The target is a cyclin from Mucorales.

Target sequence: MPYDLAHHPVKDTITLLTGLMDKITVTNDRLLGNAGPRSRFHARAIPSIDIESYLLRILKYCPCPNACFLSVLVYFDRMAQNDTQLRLDSYNIHRLVLCGVMLACKFFCDLFYTNARYAKVGGLTVQELNLLELDFLRMNGFVLNVRVEELQKYGDQLLRHHLRHVHTPFHRLPTPPPDEKDTTITTTNTTTT

Starting minibinder: MDIVVVEVYPKNVKEKGKDYIKAPIKFRNRKTGKESYFKPKFKNKEDMDEYLKLIFERFGEEE

The predicted pose of the binder on its target:
Amino acid sequence: MPYDLAHHPVKDTITLLTGLMDKITVTNDRLLGNAGPRSRFHARAIPSIDIESYLLRILKYCPCPNACFLSVLVYFDRMAQNDTQLRLDSYNIHRLVLCGVMLACKFFCDLFYTNARYAKVGGLTVQELNLLELDFLRMNGFVLNVRVEELQKYGDQLLRHHLRHVHTPFHRLPTPPPDEKDTTITTTNTTTT
Amino acid sequence: MDIVVVEVYPKNVKEKGKDYIKAPIKFRNRKTGKESYFKPKFKNKEDMDEYLKLIFERFGEEE
């Protein structure tokens, strides 16, 4: 059942995203503890607001489409695989999703929200947010375009991950399972398997 | 990655009754030669100047 990029309710997309991100951060918190690498995204303490509430607040005050939220996953995967070797944890996830949504909106949308507005929503000063934005851009080599085919692929995988974990208990977190009989090519629902 | 700023193209824009500044920034990856754009928007010159100062501090070419 393919993800409908154009019509999936954005709040439901946020729920799918936070389900995955909660799992990743819990796992990495256990593996890294307080000893993980520090970056400007790393808060001094784990924020009290959960990831879903944070994303919903961003959506409320800076409305944007599904493409922006899915692009965050694309950016995080790119940052995890490049020289940055990004690892998501409870200390950095809030600042990372704020920057990811903000930058996706600036690249994809004809919407105009100031950095001051994003900073207020995110609980940061404009000066802090500007530094985070530049760090995020650098960590992606200033290449933040995401093709529709990529968004569709990530949406499908995210929905499949949610459905699989609804039917089985969560006890591991890898999201993109390489199906060795993978006749699942990028664009079709050939995953009849 | 050696990313440097090449040029900035600020211009004032009026859309839907709002005045703001669009400032496309061209970057170059010195290792690959690939160029890219980031196109931030600002409500006023003061915000843009502060942001561009950060851009040039981090990605400006040290001559």
């Amino acid at each position: 059942m393919p993800y409908d990029l154009a019509h999936h309710p954005v709040k439901d997309t946020i729920t799918l995203l936070t389900g995955l991100m909660d799992k990743i951060t819990v796992t990495n918190d256990r593996l890294l503890g307080n000893a993980g690498p520090r970056s400007r995204f790393h808060a001094r303490a784990i924020p009290s607001i959960d990831i879903e509430s944070y994303l919903l607040r961003i959506l409320k005050y800076c409305p944007c489409p599904n493409a922006c939220f899915l692009s965050v996953l694309v950016y995080f995967d790119r940052m995890a695989q490049n020289d940055t070797q990004l690892r998501l944890d409870s200390y950095n996830i809030h600042r990372l999703v704020l920057c990811g949504v903000m930058l996706a909106c600036k690249f994809f949308c004809d919407l105009f929200y100031t950095n001051a507005r994003y900073a207020k929503v995110g609980g940061l000063t404009v000066q802090e947010l500007n530094l985070l934005e530049l760090d995020f851009l650098r960590m992606n080599g200033f290449v933040l375009n995401v093709r529709v085919e990529e968004l569709q692929k990530y949406g499908d995988q995210l929905l499949r991950h949610h459905l699989r974990h609804v039917h089985t208990p969560f006890h591991r977190l890898p999201t993109p399972p390489p199906d060795e009989k993978d006749t699942t090519i990028t664009t079709t629902n050939t995953t009849t398997t | 990655m050696d990313i440097v700023v090449v040029e900035v193209y600020p211009k004032n824009v009026k859309e839907k009754g709002k005045d703001y500044i669009k400032a496309p920034i061209k970057f170059r990856n010195r290792k690959t030669g690939k160029e890219s754009y980031f196109k931030p928007k600002f409500k006023n010159k003061e915000d843009m100047d502060e942001y561009l100062k950060l851009i040039f501090e981090r990605f400006g070419e040290e001559e």

All structures and outcomes here come from computed predictions, not from measurements.

## Trial 1

The binder's K41 and R58 form salt bridges with the target's D110 and D135, respectively. K41 also lies against target F112, which binder F42 grazes. What does K41→P/F42→W/R58→V do?

Predicted affinity is lower, and no reliable binding pose emerges. Losing both salt bridges may contribute, but the edits cannot be separated.

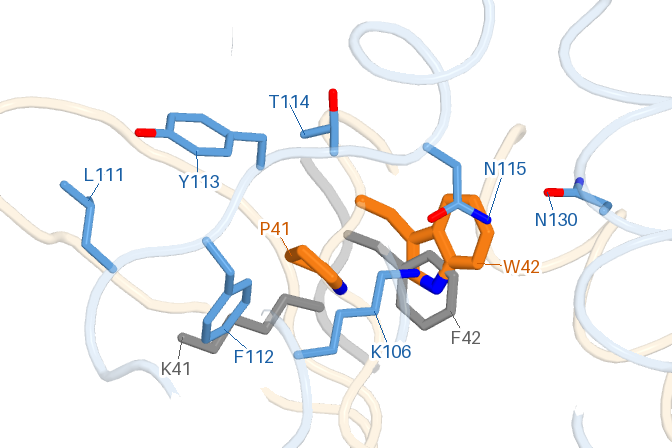
K41→P/F42→W near target K106 and F112, with old side chains gray, new ones orange and target residues blue. Each close-up shows one of several predicted models, with close polar atoms joined by dashes; a bond that most other predictions lack is treated as absent in the text.

## Trial 2

Binder R58 pairs with target D135 but sits near the like-charged target R40. How does R58→F fare alone?

It underperforms in silico, with no dependable placement on the target. Perhaps the salt bridge is worth more than the repulsion costs.

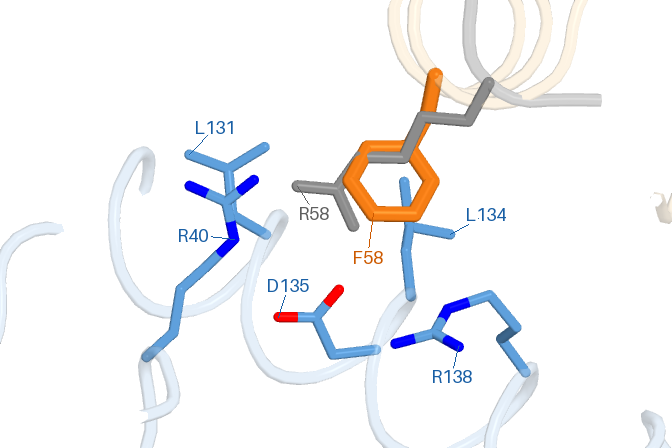
R58→F beside target R40, L134 and D135.

## Trial 3

Binder Y20 touches target F112, binder L54 meets target L131 and L134, and binder F38 nestles among target L103, K106, F107, E133 and L137. Is there room for Y20→W/F38→Y/L54→F?

The variant comes out behind in the prediction. Enlarging all three may crowd the interface, but the pose is too uncertain to tell.

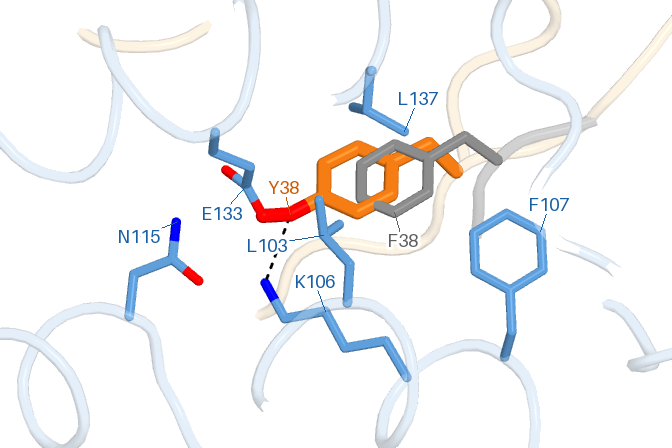
F38→Y among target L103, K106, F107 and E133.

## Trial 4

Binder S36 hydrogen-bonds to the backbone of target F142. On the binder's helix, I55 touches target L134, and F59 touches target R138 and F142. What follows from S36→V/I55→F/F59→I?

This is expected to be a weaker binder, and its placement is unresolved. The lost hydroxyl or the reshaped helix face could be responsible.

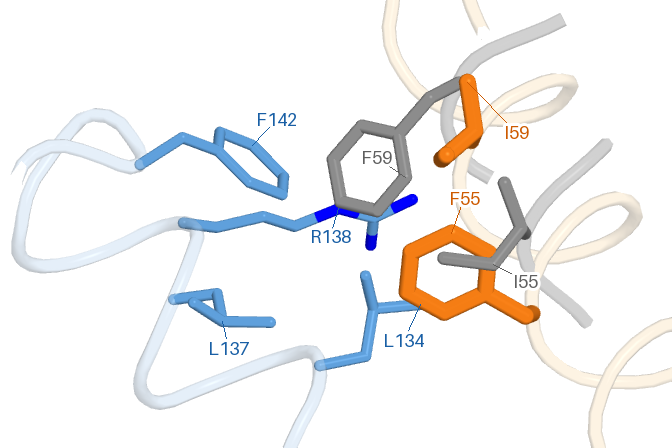
I55→F/F59→I facing target L134, R138 and F142.

## Trial 5

The largely nonpolar pocket around binder F38 includes the target's acidic E133. Does F38→K suit it?

The edit is predicted to be harmful, leaving no trustworthy pose. Burying a charge near target L103, F107 and L137 probably costs more than E133 could repay.

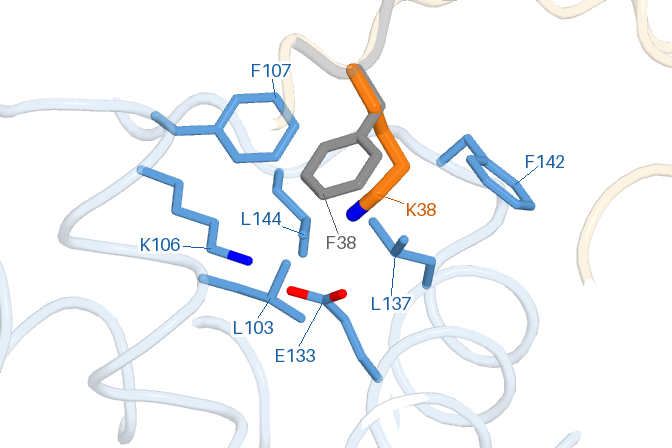
F38→K laid onto the earlier pose, among target L103, F107 and E133.

## Trial 6

What about F38→M/R58→V/F59→Y, which alters the binder's pocket residue, its bridge to target D135 and its contact with target R138 and F142?

Predicted affinity drops, and the new contacts cannot be read reliably. All three variants lacking binder R58 have now lost ground, consistent with a useful salt bridge.

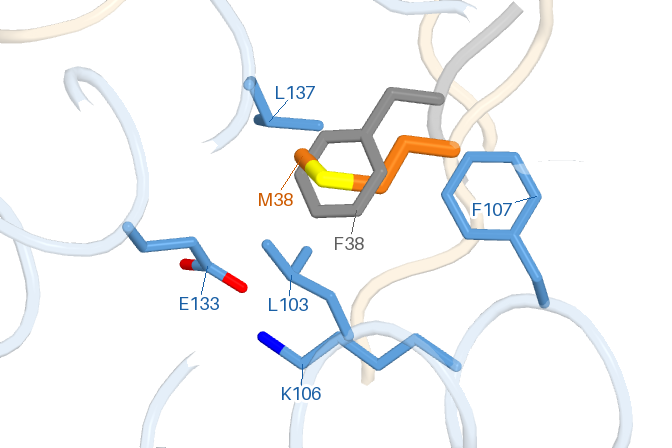
F38→M amid target L103, F107 and L137.

## Trial 7

In the binder, M1 has no steady partner, F27 rests on target F142, and F38 fills the pocket. Where does M1→N/F27→E/F38→L land?

It falls behind in the prediction, without a settled pose. Plausibly, glutamate suits the target's F142 ring poorly, or leucine underfills the pocket.

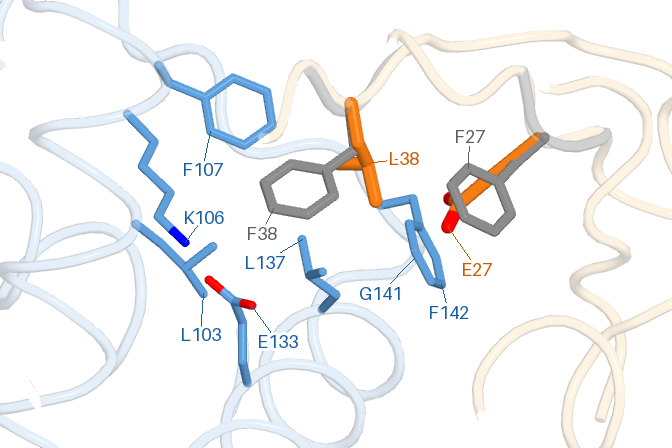
F27→E/F38→L laid onto the earlier pose, near target F107 and F142.

## Trial 8

Binder I3 touches target G141 and F142, and binder K43 brushes target F112 and T114. Binder Y51 lies against target N130 and L134 and hydrogen-bonds to target E133. What comes of I3→E/K43→R/Y51→V?

Binding is expected to be weaker, and no clear arrangement appears. Valine cannot make tyrosine's hydrogen bond, though the new charge at binder position 3 may also matter.

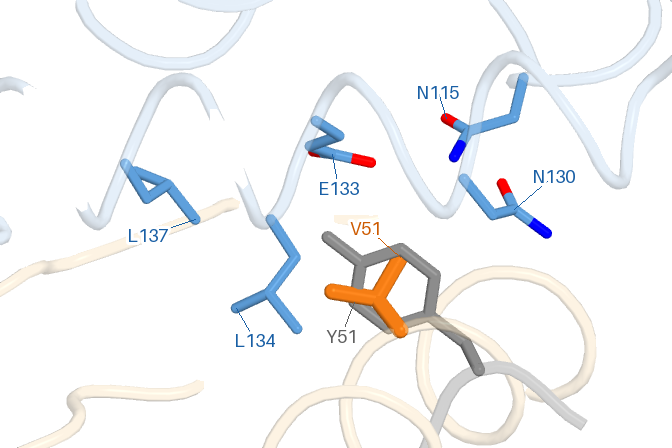
Y51→V opposite target N130, E133 and L134.

## Trial 9

Binder F38 occupies the pocket, binder E50 skims target Q127, and binder L54 meets target L131 and L134. How about F38→R/E50→D/L54→S?

It underperforms in silico and cannot be placed with confidence. Making two nonpolar contacts polar is a likely cause. The starting design remains the running best.

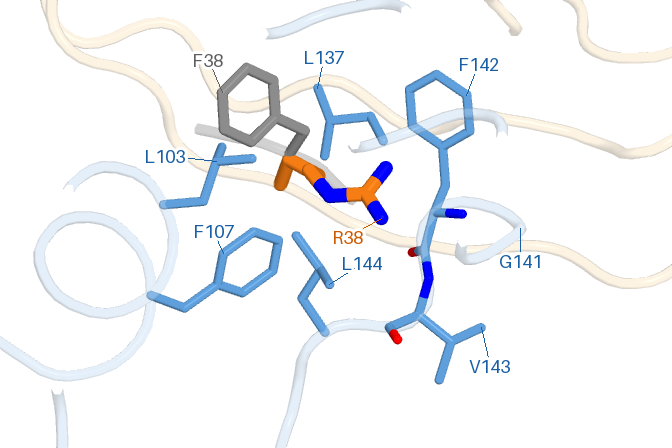
F38→R laid onto the earlier pose, near target F107, L137 and F142.

## Trial 10

P40, in a binder loop, makes no lasting contact with the target. Does P40→T matter?

Predicted affinity is far higher, and this becomes the running best. T40 lies against target K106 and hydrogen-bonds to it, and binder K39 also gains contact with K106. Binder Y20 moves from target F112 to T114, binder K22 reaches F112, and binder S36 loses its hydrogen bond. Removing proline may let the loop settle more closely.

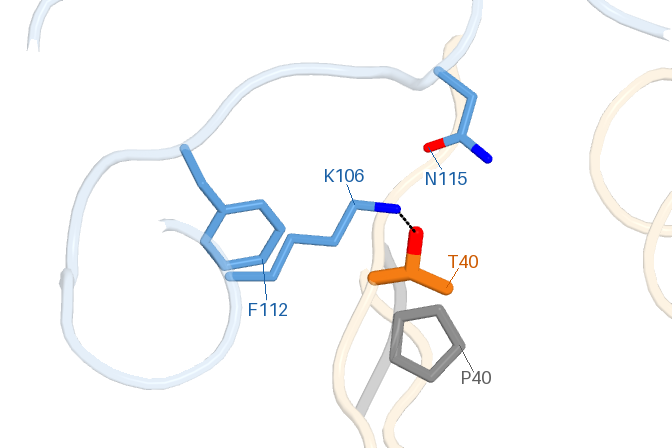
P40→T near target K106, F112 and N115.

## Trial 11

Binder E15 now grazes target L111. Binder K39 touches target K106, F107 and F112 and hydrogen-bonds to the target's C109 backbone, while binder F59 covers target L134, R138 and F142. What does E15→K/K39→S/F59→Y bring?

It comes out far behind in the prediction. The pose shifts, and K15 gains a salt bridge to target D110, but S39 loses hold of the target and Y59 keeps only R138. Those losses probably outweigh the new pairing.

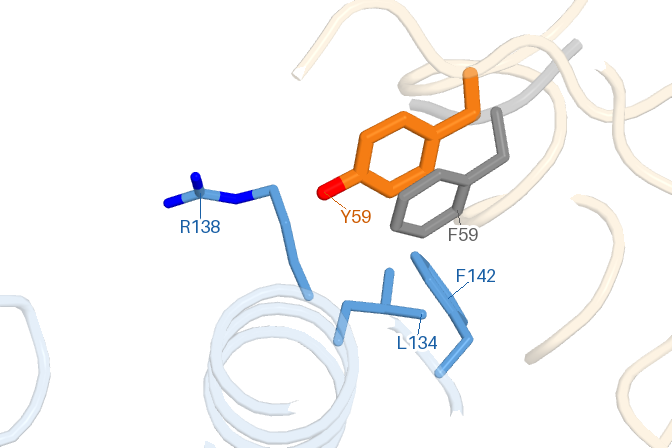
F59→Y beside target L134, R138 and F142.

## Trial 12

Binder I3 touches target F142, binder K16 brushes target L111, and binder F59 spans target L134, R138 and F142. How does I3→V/K16→V/F59→L compare?

It is expected to be a weaker binder than the running best. V3 keeps its contact, V16 has no steady partner, and L59 no longer reaches target R138. Leucine may cover this patch less well than phenylalanine, though that edit is not isolated.

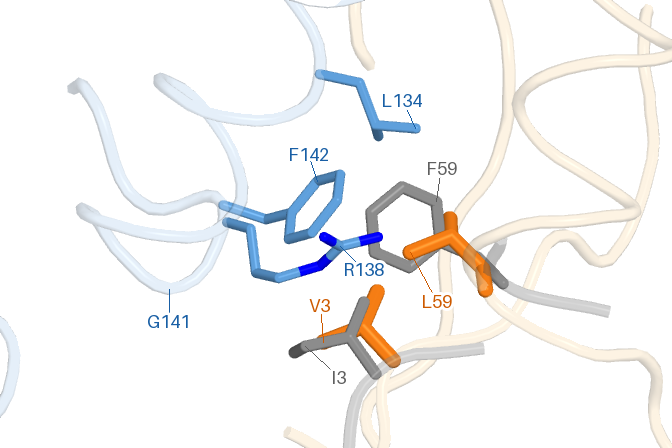
I3→V/F59→L near target L134, R138 and F142.

## Trial 13

Binder F27 leans from its strand onto target F142. What happens with F27→V?

The edit is predicted to be harmless but brings no gain, so it is not kept. Valine still touches F142, suggesting that a small nonpolar side chain suffices.

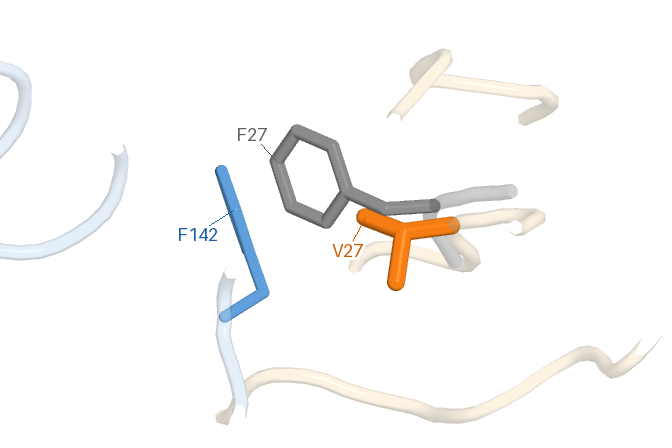
F27→V next to target F142.

## Trial 14

Binder I55 sits against target L134. Does the different branching of I55→L count?

Predicted affinity is about the same, and the running best stands. L55 only grazes L134, but binder Y51 picks up that contact, perhaps compensating.

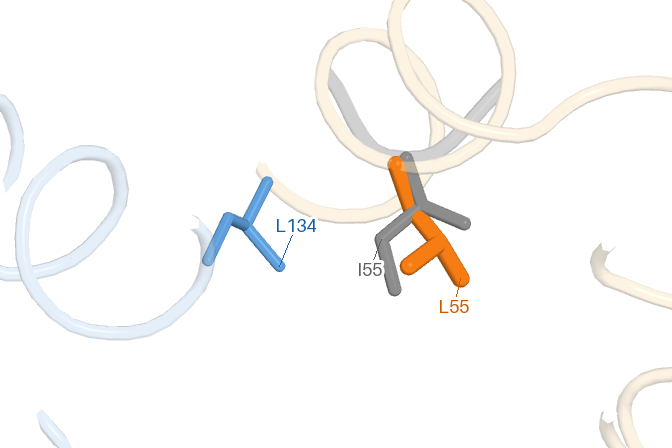
I55→L next to target L134.

## Trial 15

Binder F27 touches target F142, binder F38 contacts target L103, K106, E133 and L137, and binder K43 hardly reaches target T114. What of F27→V/F38→Y/K43→E?

It outperforms the running best in silico, and all three edits carry forward. Y38 stays in the pocket and hydrogen-bonds to target K106 and E133, E43 hydrogen-bonds to target T114, and V27 keeps its contact.

Since F27→V alone is neutral, the gain probably comes from one or both of the others. F38→Y also appears in the losing third trial, with different companions and without T40, so context seems to matter.

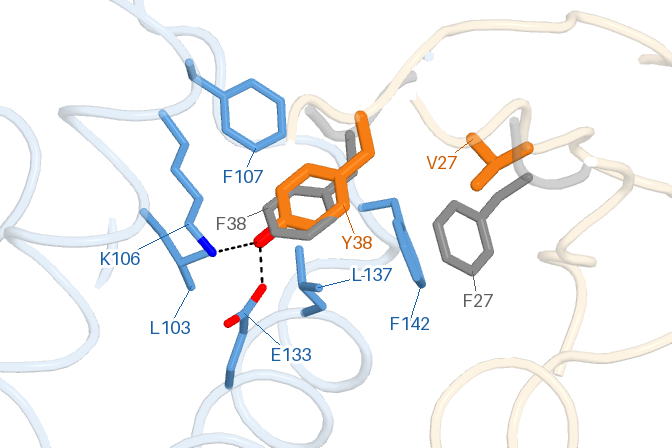
F27→V/F38→Y with target K106, E133 and F142.

## Trial 16

Binder E15 skims target L111, and binder S36 now lacks a steady partner. Binder R58 touches target L134 and pairs with target D135, near the target's positive R40 and R138. Where does E15→Y/S36→N/R58→Q lead?

Predicted affinity is lower, so the edits are dropped. Y15 rests on target L111, N36 brushes target F142 and V143, and Q58 trades the salt bridge for a hydrogen bond to target R138. That trade may be the cost, as earlier edits at this position suggest.

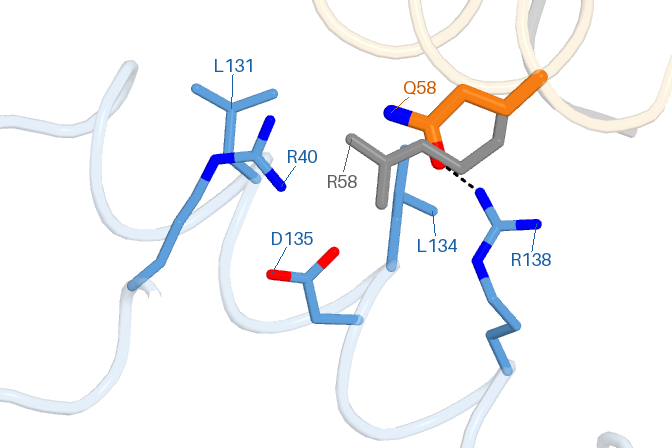
R58→Q among target R40, D135 and R138.

## What this target wants

The best design overall carries F27→V/F38→Y/P40→T/K43→E and is predicted to bind far better than the start.

Final sequence: MDIVVVEVYPKNVKEKGKDYIKAPIKVRNRKTGKESYYKTKFENKEDMDEYLKLIFERFGEEE

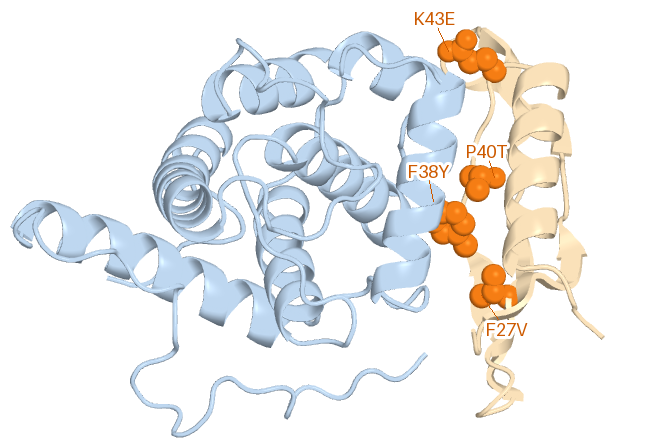
The final complex, with the target pale blue, the binder pale orange and the side chains from F27→V/F38→Y/P40→T/K43→E as orange spheres.

The predictions favor an aromatic ring at binder position 38, where tyrosine meets target L103, F107 and L137 while hydrogen-bonding to K106 and E133. In the adjoining binder loop, they favor threonine over proline at 40, with K39 and K41 bonding to the target's backbone and E43 to target T114. T40's own hydrogen bond is absent from the final design, so its benefit may lie in loop shape.

On the binder's helix, they favor keeping Y51 against target E133, R58 paired with target D135, and nonpolar L54, I55 and F59 across target L131, L134 and F142. Modest nonpolar side chains at binder positions 3 and 27 suffice beside F142.

They disfavor a positive charge at binder position 38 and replacing R58. Variants that shorten K39, replace F59 or put acids beside target F142 also fall behind, though that evidence comes only from combined edits.